An aspartate, last of three consecutive acidic residues in a loop, marks this site on an orphan protein from Gammaproteobacteria. Strands and a partly hydrophobic helix lie nearby.

Target: MELYKQEFGQNFDLGFDFKDHPYLIDKSWHNDQCPSFYFKVGEQYYVLWVDYADVEQREEDTPRYVIVEAINEGTSELPEVYAGGGKIVFECEGYTDLKLFLACSQQSHVTH

Starting antibody Fv: VH: QVQLVQSGAEVKKPGASVKVSCKASGYDFDKRPMHWVRQAPGQGLEWMGETRSKINLKTYNEKFKGKATMTRDTSTSTAYMELSSLRSEDTAVYYCTIRQYSDEPRVYWGQGTLVTVSS VL: DIVMTQTPLSLSVTPGQPASISCRSSQSLFSPFLTLAIEWYLQKPGQSPKLLIYKASNRASGVPDRFSGSGSGTDFTLKISRVEAEDVGVYYCFQRFGSDITFGQGTKLEIK

Computed backbone of the complex, before any changes:
């Protein structure tokens, strides 16, 4: 069972199929607001926060998907990725926009 | 109804500091980020930074890091922006602003606070 | 940092005539997403700025349909089909790409 379901419940809805994004590493923890995943682009780490679909369950009235810059305080072999104090690089409500952003982030060049 | 009411105009000497307040009402203060924007006389708008109550996120425009300090007081629903080591170039109107998130966003601005820095 | 460059910086228009304001971003790396991040504001004399357009082309509530926004990639345009006396003020383009938030220099619209 996926870590985010262990930490936030078996029925937690990401709004997408996690298996479509194998580069996302689940770092979810039940003391956080919502599930979180880290990923890397070049040498830069990022954290994706996935909030509740229902705005009323969210702690802030902000978009469902938020991506922030993150720091690896561990090693490349044993990452310890933290997003606290990091810059927000993208946020959106719908998976369509998230999917496009993630796809562009995983490519080595930009296309129009 | 959503309101942002800012503190009154200030006149300061170079080297002093100033703290502008922004009292919010008509929404859940902790649920929305607060942004600060300045406008020098006859000039355009310049984003200074934002605070969010949750995840303890404060983001400053690089130009204002070490210069501006943005804080919140949930008990009074009041946000603060403090500028240190004031210079004549800091003479501006300072605005607080929030966005009500939705597919059709609504944006609310305070009335502005004129800070004048003169020797 | 993303720089938003507006042209023209000043515009003098006969009432009833069209007006067009351009906004260009200094970076294309996030060009598929700049459309989502682009807003236009009008600051009338003595007033706080007001949102006109969001996501490059969507009119905010209460904004007359003579205002339209367009653009993609790094180039965005605000058009006023027929300028009226109440349209006087300074128009700003604005990008909200995560925490990299910037305004254009502004375009002052005046009536001839």
């Amino acid at each position: 069972m996926e870590l985010y379901k262990q930490e936030f419940g078996q029925n937690f809805d990401l709004g997408f199929d996690f298996k479509d994004h194998p580069y996302l590493i689940d770092k979810s923890w039940h003391n956080d607001q919502c599930p979180s995943f880290y990923f890397k682009v070049g040498e830069q780490y990022y954290v994706l926060w996935v909030d509740y679909a229902d705005v009323e369950q969210r702690e802030e009235d902000t978009p469902r998907y938020v991506i922030v810059e993150a720091i690896n305080e561990g090693t490349s072999e044993l990452p310890e990725v933290y997003a606290g104090g990091g810059k927000i690089v993208f946020e959106c409500e719908g998976y369509t926009d998230l999917k496009l952003f993630l796809a562009c982030s995983q490519q080595s060049h930009v296309t129009h | 109804q959503v309101q942002l009411v800012q503190s009154g105009a200030e006149v300061k000497k170079p080297g002093a500091s100033v703290k502008v307040s922004c009292k919010a009402s008509g929404y859940d203060f902790d649920k929305r980020p607060m942004h600060w924007v300045r406008q020098a006389p006859g000039q355009g708008l310049e984003w200074m930074g934002e605070t969010r109550s949750k995840i303890n996120l404060k983001t400053y425009n690089e130009k204002f890091k070490g210069k501006a300090t943005m804080t919140r007081d949930t008990s009074t629903s009041t946000a603060y922006m403090e500028l240190s080591s004031l210079r004549s170039e800091d003479t501006a109107v300072y605005y607080c602003t929030i966005r009500q998130y939705s597919d059709e966003p609504r944006v609310y601005w305070g009335q502005g606070t004129l800070v004048t820095v003169s020797s | 940092d993303i720089v938003m460059t507006q042209t023209p910086l000043s515009l003098s228009v006969t009432p009833g005539q069209p007006a067009s304001i351009s906004c260009r971003s200094s970076q294309s790396l996030f060009s598929p997403f700049l459309t989502l991040a682009i807003e236009w504001y009008l600051q009338k004399p003595g007033q706080s700025p007001k949102l006109l357009i969001y996501k490059a082309s969507n009119r905010a509530s209460g904004v007359p349909d003579r205002f339209s926004g367009s653009g993609s990639g790094t180039d965005f345009t605000l058009k006023i089909s027929r300028v009226e006396a109440e349209d006087v003020g300074v128009y700003y383009c604005f990008q909200r790409f995560g925490s990299d938030i910037t305004f254009g220099q502004g375009t002052k619209l005046e009536i001839k």

All structures and effects on binding here come from computer prediction, not from experiments. Numbering is sequential along each chain. Antibody residues are labelled heavy or light, and all others belong to the target. Each round is compared with the parent, the best design so far.

## Round 1

What do heavy Arg32Tyr and heavy Gln100Ala do? The arginine forms a salt bridge with Asp61, while the glutamine has no steady contact.

Result: The pair ranks far higher and becomes the parent. The tyrosine packs against Asp61, the alanine grazes it, and heavy Pro33 and heavy Arg52 gain contacts along the same loop. A closer fit may outweigh the lost salt bridge, though neither change can be credited alone.

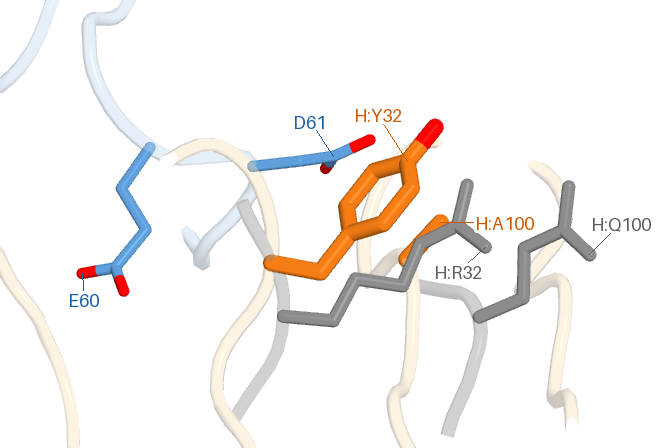
Heavy Arg32Tyr and Gln100Ala near Glu60 and Asp61, with old side chains gray, new ones orange and target residues blue. Dashes in these pictures mark polar contacts in a single prediction; the text counts only contacts that most of the models share.

## Round 2

Light Phe97 rests against Phe90. What follows from light Phe97Glu?

Result: The change is predicted to be tolerated, ranking about level, and the parent stays. The glutamate finds no steady partner, so this aromatic contact seems dispensable.

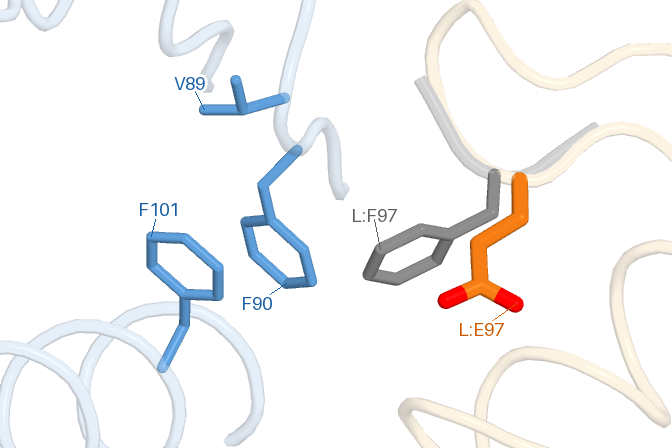
Light Phe97Glu beside Val89, Phe90 and Phe101.

## Round 3

Light Leu29 makes no lasting contact. How does light Leu29Arg fare?

Result: It ranks better and is carried forward. The arginine hydrogen-bonds to Ser108, and light Asp100 gains a salt bridge with Lys87. A long polar side chain probably reaches a partner that leucine cannot use.

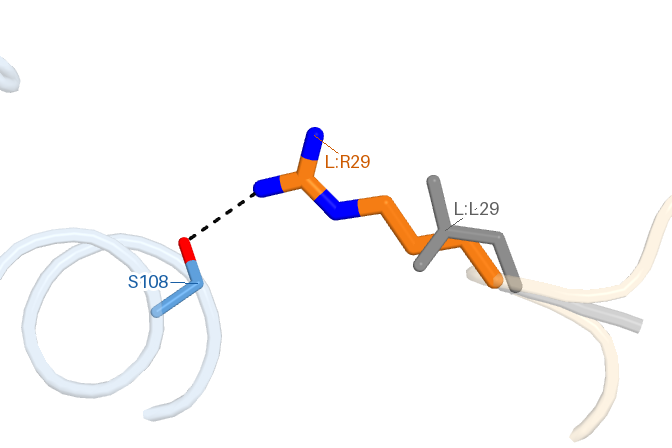
Light Leu29Arg with Ser108.

## Round 4

Light Phe33 lies against Phe90, Leu100 and Phe101. What is the effect of light Phe33Thr?

Result: The variant scores below the parent. Threonine keeps only Phe90, and light Leu36 loses Asp97. The small, polar side chain likely covers too little of this hydrophobic patch.

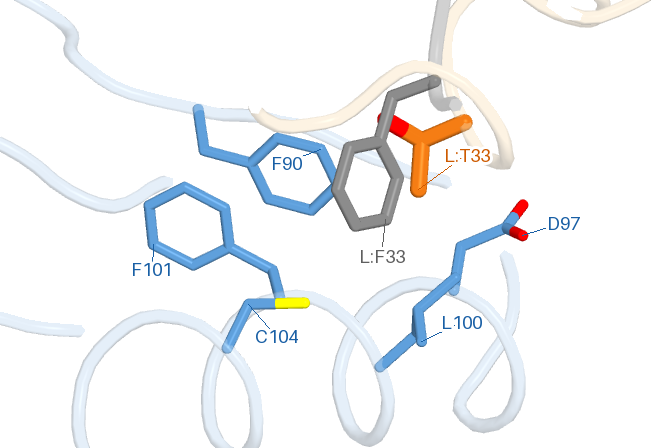
Light Phe33Thr among Phe90, Leu100 and Phe101.

## Round 5

What happens with heavy Arg52Gln, Ile55Ala and Ser102Asp, plus light Ser99Ala? Heavy Arg52 pairs with Glu91 and packs on Thr62 and Ile88, while heavy Ile55 touches Trp49. Heavy Ser102 contacts Val55 and hydrogen-bonds to Asp61, and light Ser99 hydrogen-bonds to the Ile88 backbone.

Result: The set is predicted to be highly damaging. No reliable binding arrangement emerges, so new contacts are unknown. Removing a positive charge and adding a negative one beside an acidic surface may both contribute.

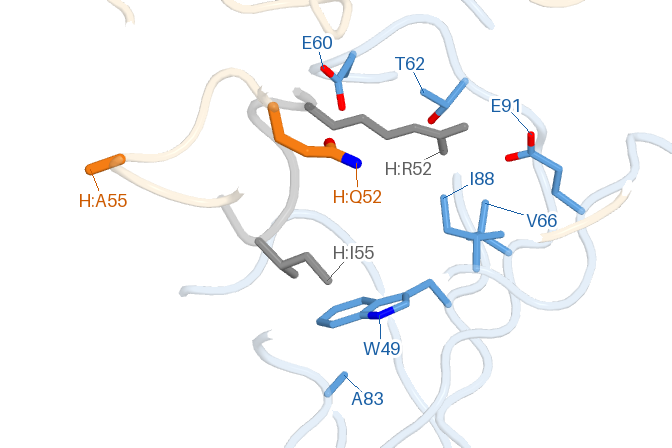
Heavy Arg52Gln and Ile55Ala, overlaid on the parent's pose, near Trp49, Ile88 and Glu91.

## Round 6

Heavy Asp30 only brushes Glu59 and Glu60, and heavy Arg52 bridges to Glu91. How do heavy Asp30Thr and Arg52Ser compare?

Result: They rank far lower. The threonine remains peripheral. The serine hydrogen-bonds to Glu60 but loses Glu91, Thr62 and Ile88, and heavy Tyr101 drops a hydrogen bond to Asp61. Losing arginine's reach and charge is the likelier cause.

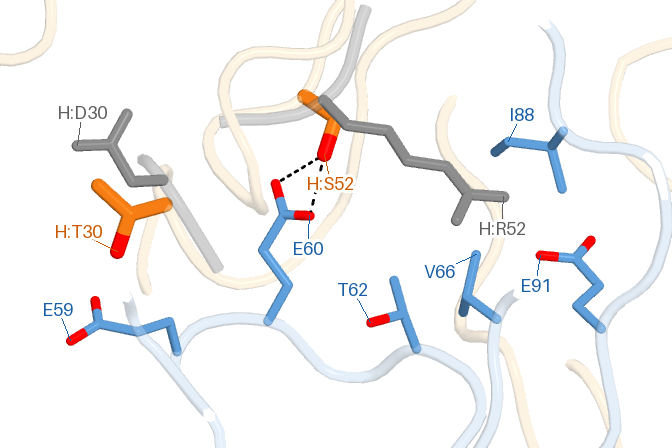
Heavy Arg52Ser and Asp30Thr with Glu59, Glu60, Ile88 and Glu91.

## Round 7

Heavy Lys31 hydrogen-bonds to the backbones of Arg58 and Asp61, and light Phe97 touches Phe90. What comes of heavy Lys31Tyr with light Phe97Trp?

Result: This is expected to be a weaker binder. The tyrosine trades Arg58 for the Val55 backbone and lies along the acidic loop, while the tryptophan adds a hydrogen bond to the Val89 backbone. These contacts do not explain the decline, though losing a positive charge might.

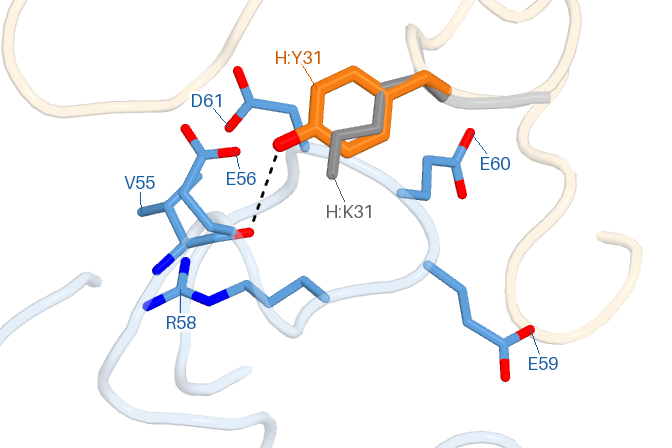
Heavy Lys31Tyr beside Val55, Arg58 and Glu59 to Asp61.

## Round 8

What about heavy Asp30Asn and Tyr101Trp with light Leu36Val and Ser99Lys? Heavy Asp30 is peripheral, and heavy Tyr101 hydrogen-bonds to Asp61 and packs from there to Pro63. Light Leu36 touches Asp97, while light Ser99 holds Lys87 and Ile88.

Result: The combination ranks much worse. The tryptophan loses Asp61, the valine hardly reaches Asp97, and the asparagine stays marginal. The lysine pairs with Glu69 but gives up serine's side-chain bond to Ile88, and the Lys87 salt bridge disappears. Several losses probably add up.

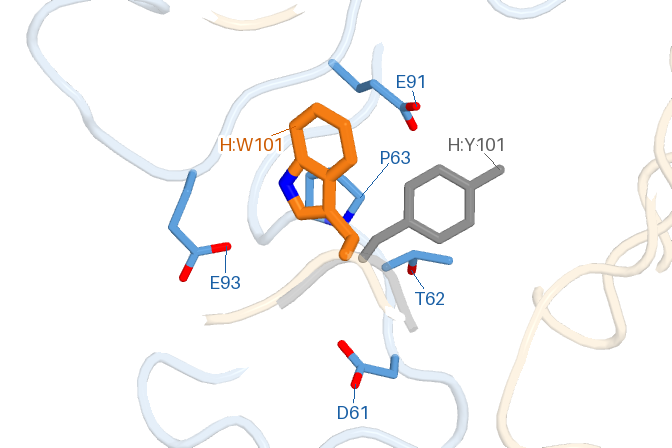
Heavy Tyr101Trp with Asp61, Thr62 and Pro63.

## Round 9

Heavy Tyr32 packs against Asp61, and light Phe33 covers the hydrophobic patch. Where do heavy Tyr32Met and light Phe33Arg lead?

Result: The design ranks lower. Methionine merely grazes Glu60, and arginine just reaches Leu100. Light Leu34 picks up Phe90 and Leu100, but apparently cannot make up for the lost packing.

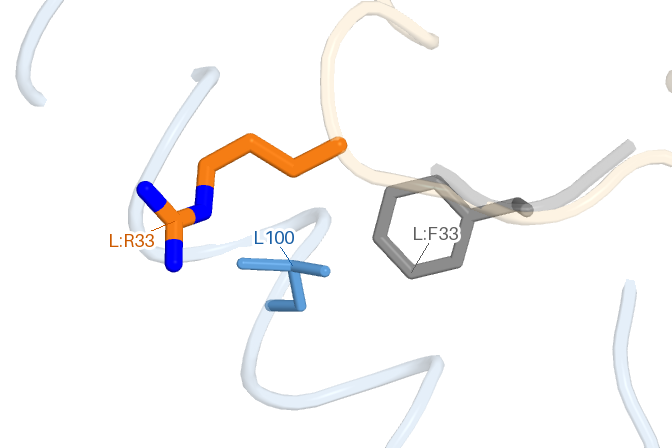
Light Phe33Arg near Leu100, with the parent overlaid on the new pose.

## Round 10

Heavy Arg52 and light Asp100 form salt bridges with Glu91 and Lys87, respectively. What do heavy Arg52Lys and light Asp100Tyr bring?

Result: The pair scores far below the parent, with no trustworthy placement on the target. Lysine keeps the charge but may lack arginine's reach and flat, hydrogen-bonding tip. The loss of the aspartate could also matter.

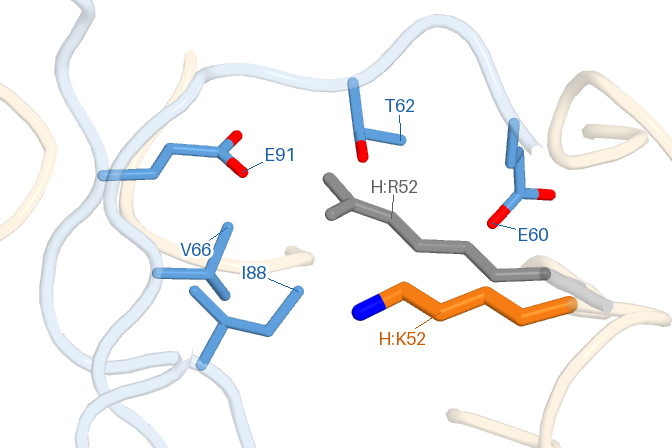
Heavy Arg52Lys, superimposed on the parent's pose, near Thr62, Ile88 and Glu91.

## Round 11

Heavy Lys31 binds the backbones of Arg58 and Asp61. How does heavy Lys31Arg perform?

Result: It is predicted to be neutral, and the parent is retained. Arginine keeps those bonds, reaches the Val55 backbone and forms a salt bridge with Glu56. The extra contacts bring no clear gain, suggesting that either basic residue serves.

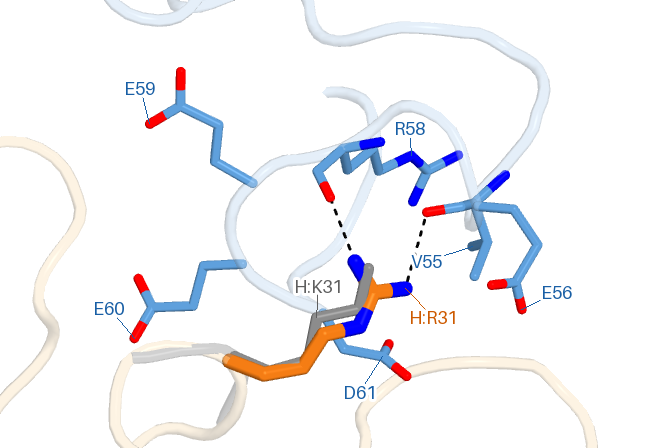
Heavy Lys31Arg with Val55, Glu56, Arg58 and Asp61.

## Round 12

What follows from heavy Arg52Phe, Tyr101Leu and Ser102Gln with light Phe30Leu? The original heavy residues hold Glu91 and the loop around Asp61, while light Phe30 leans on Phe101.

Result: A much weaker binder is expected, and its position on the target is uncertain. Phenylalanine cannot form the salt bridge, but the other changes may share responsibility.

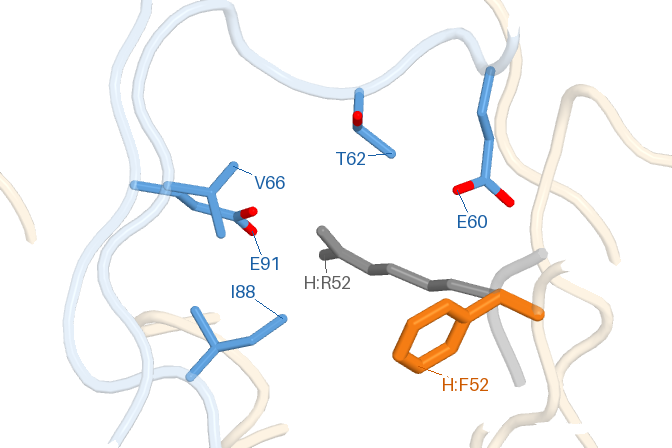
Heavy Arg52Phe, placed on the parent's pose, near Thr62, Ile88 and Glu91.

## Round 13

Heavy Ala100 packs on Asp61, and heavy Ser102 hydrogen-bonds to it. Heavy Asp30 skims the acidic loop, as light Gly98 does Ile88 and Glu91. How do heavy Asp30Lys, Ala100His and Ser102Val fare with light Gly98Phe?

Result: Together they rank far worse. The histidine bonds to Asp61, the phenylalanine reaches Val89 and Phe101, and the lysine stays peripheral. Valine packs against Asp61 without serine's hydrogen bonds, and heavy Tyr101 loses one too, so this carboxylate may be left poorly satisfied.

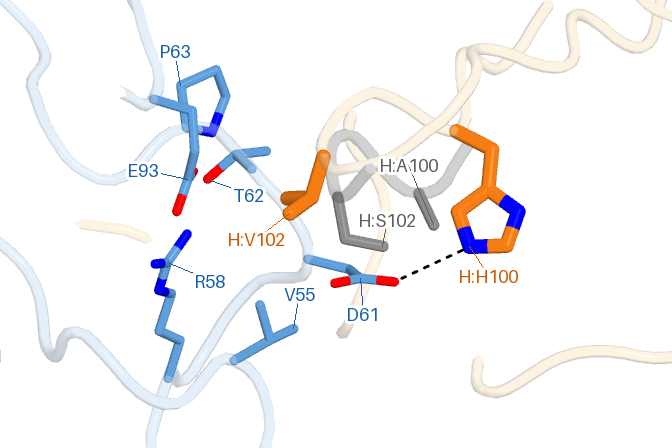
Heavy Ser102Val and Ala100His around Val55, Asp61 and Thr62.

## Round 14

What do heavy Asp30Phe, Ser53Asp and Lys54Tyr do alongside light Phe97Trp? Heavy Asp30 is marginal, and heavy Ser53 and Lys54 bond to Glu60 through their backbones. The lysine also pairs with Asp51 and touches Gln33 and Trp49, while light Phe97 meets Phe90.

Result: The changes are predicted to be strongly damaging. The Glu60 bonds survive, the phenylalanine hardly engages, and the tryptophan again reaches Val89. The tyrosine loses Asp51 and Trp49. That loss, plus a new negative charge near Glu60, plausibly hurts.

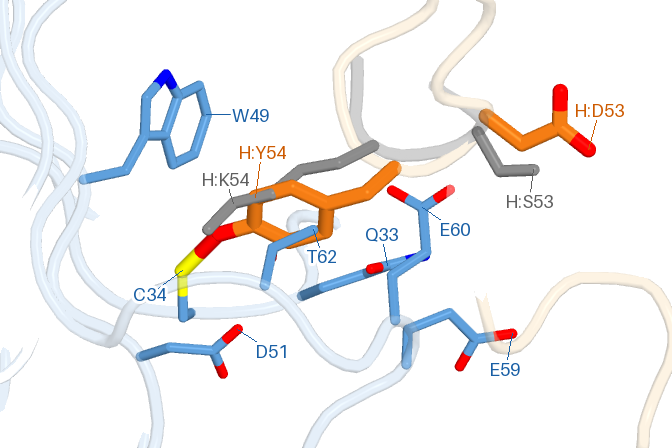
Heavy Lys54Tyr and Ser53Asp with Gln33, Trp49, Asp51 and Glu60.

## Round 15

Heavy Asp30 skims the acidic loop, and heavy Lys31 binds its backbone. Light Pro32 has no steady contact, while light Phe33 covers Phe90, Leu100 and Phe101. What comes of heavy Asp30Glu and Lys31Arg with light Pro32Phe and Phe33Leu?

Result: The variant scores above the parent and replaces it. The glutamate stays peripheral, and the arginine adds the Val55 backbone. Light Phe32 packs on Leu100 and Cys104, light Leu33 on Phe90, Asp97 and Phe101, and light Phe30 gains Cys104. Since heavy Lys31Arg alone was neutral, broader coverage of the helix is a plausible explanation.

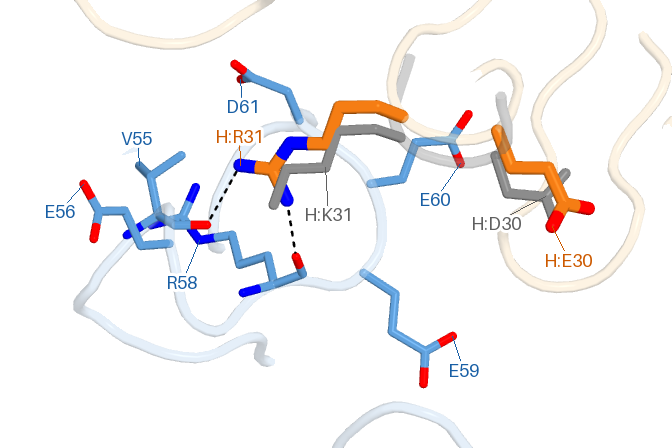
Heavy Lys31Arg and Asp30Glu beside Val55 and Arg58 to Asp61.

## What the target wants

The best design combines the changes from rounds 1, 3 and 15. It ranks far above the start, with a confidently predicted interface.

Final design: VH: QVQLVQSGAEVKKPGASVKVSCKASGYDFERYPMHWVRQAPGQGLEWMGETRSKINLKTYNEKFKGKATMTRDTSTSTAYMELSSLRSEDTAVYYCTIRAYSDEPRVYWGQGTLVTVSS VL: DIVMTQTPLSLSVTPGQPASISCRSSQSRFSFLLTLAIEWYLQKPGQSPKLLIYKASNRASGVPDRFSGSGSGTDFTLKISRVEAEDVGVYYCFQRFGSDITFGQGTKLEIK

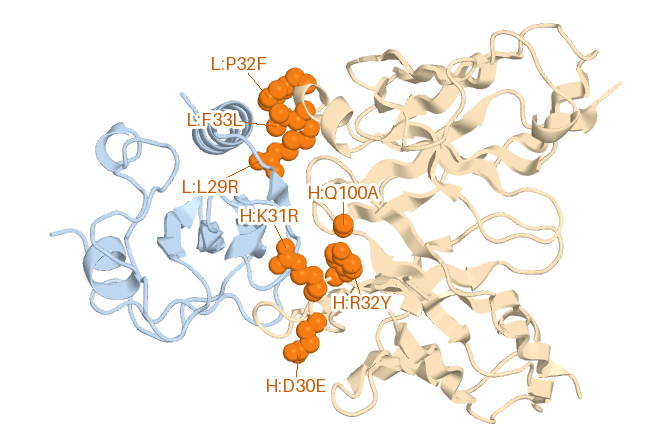
The final complex, with the target pale blue, the antibody pale orange and side chains that differ from the start as orange spheres.

Around the acidic loop, the predictions favor a basic residue at heavy 31, tyrosines at heavy 32 and 101, and small side chains at heavy 100 and 102, with serine at the latter bonding to Asp61. They favor heavy Lys54 near Asp51 and heavy Arg52 opposite Glu91. Every variant replacing that arginine ranks far lower, although each carries other changes.

On the light chain, they favor hydrophobic residues at 30, 32 and 33 against the helix and Phe90, Arg29 reaching Ser108, Ser99 at the Ile88 backbone, and Asp100 beside Lys87. Light 97 tolerates losing its ring.

The predictions argue against small polar or charged residues at light 33, added negative charge facing the acidic loop, and trading established hydrogen bonds for bulk.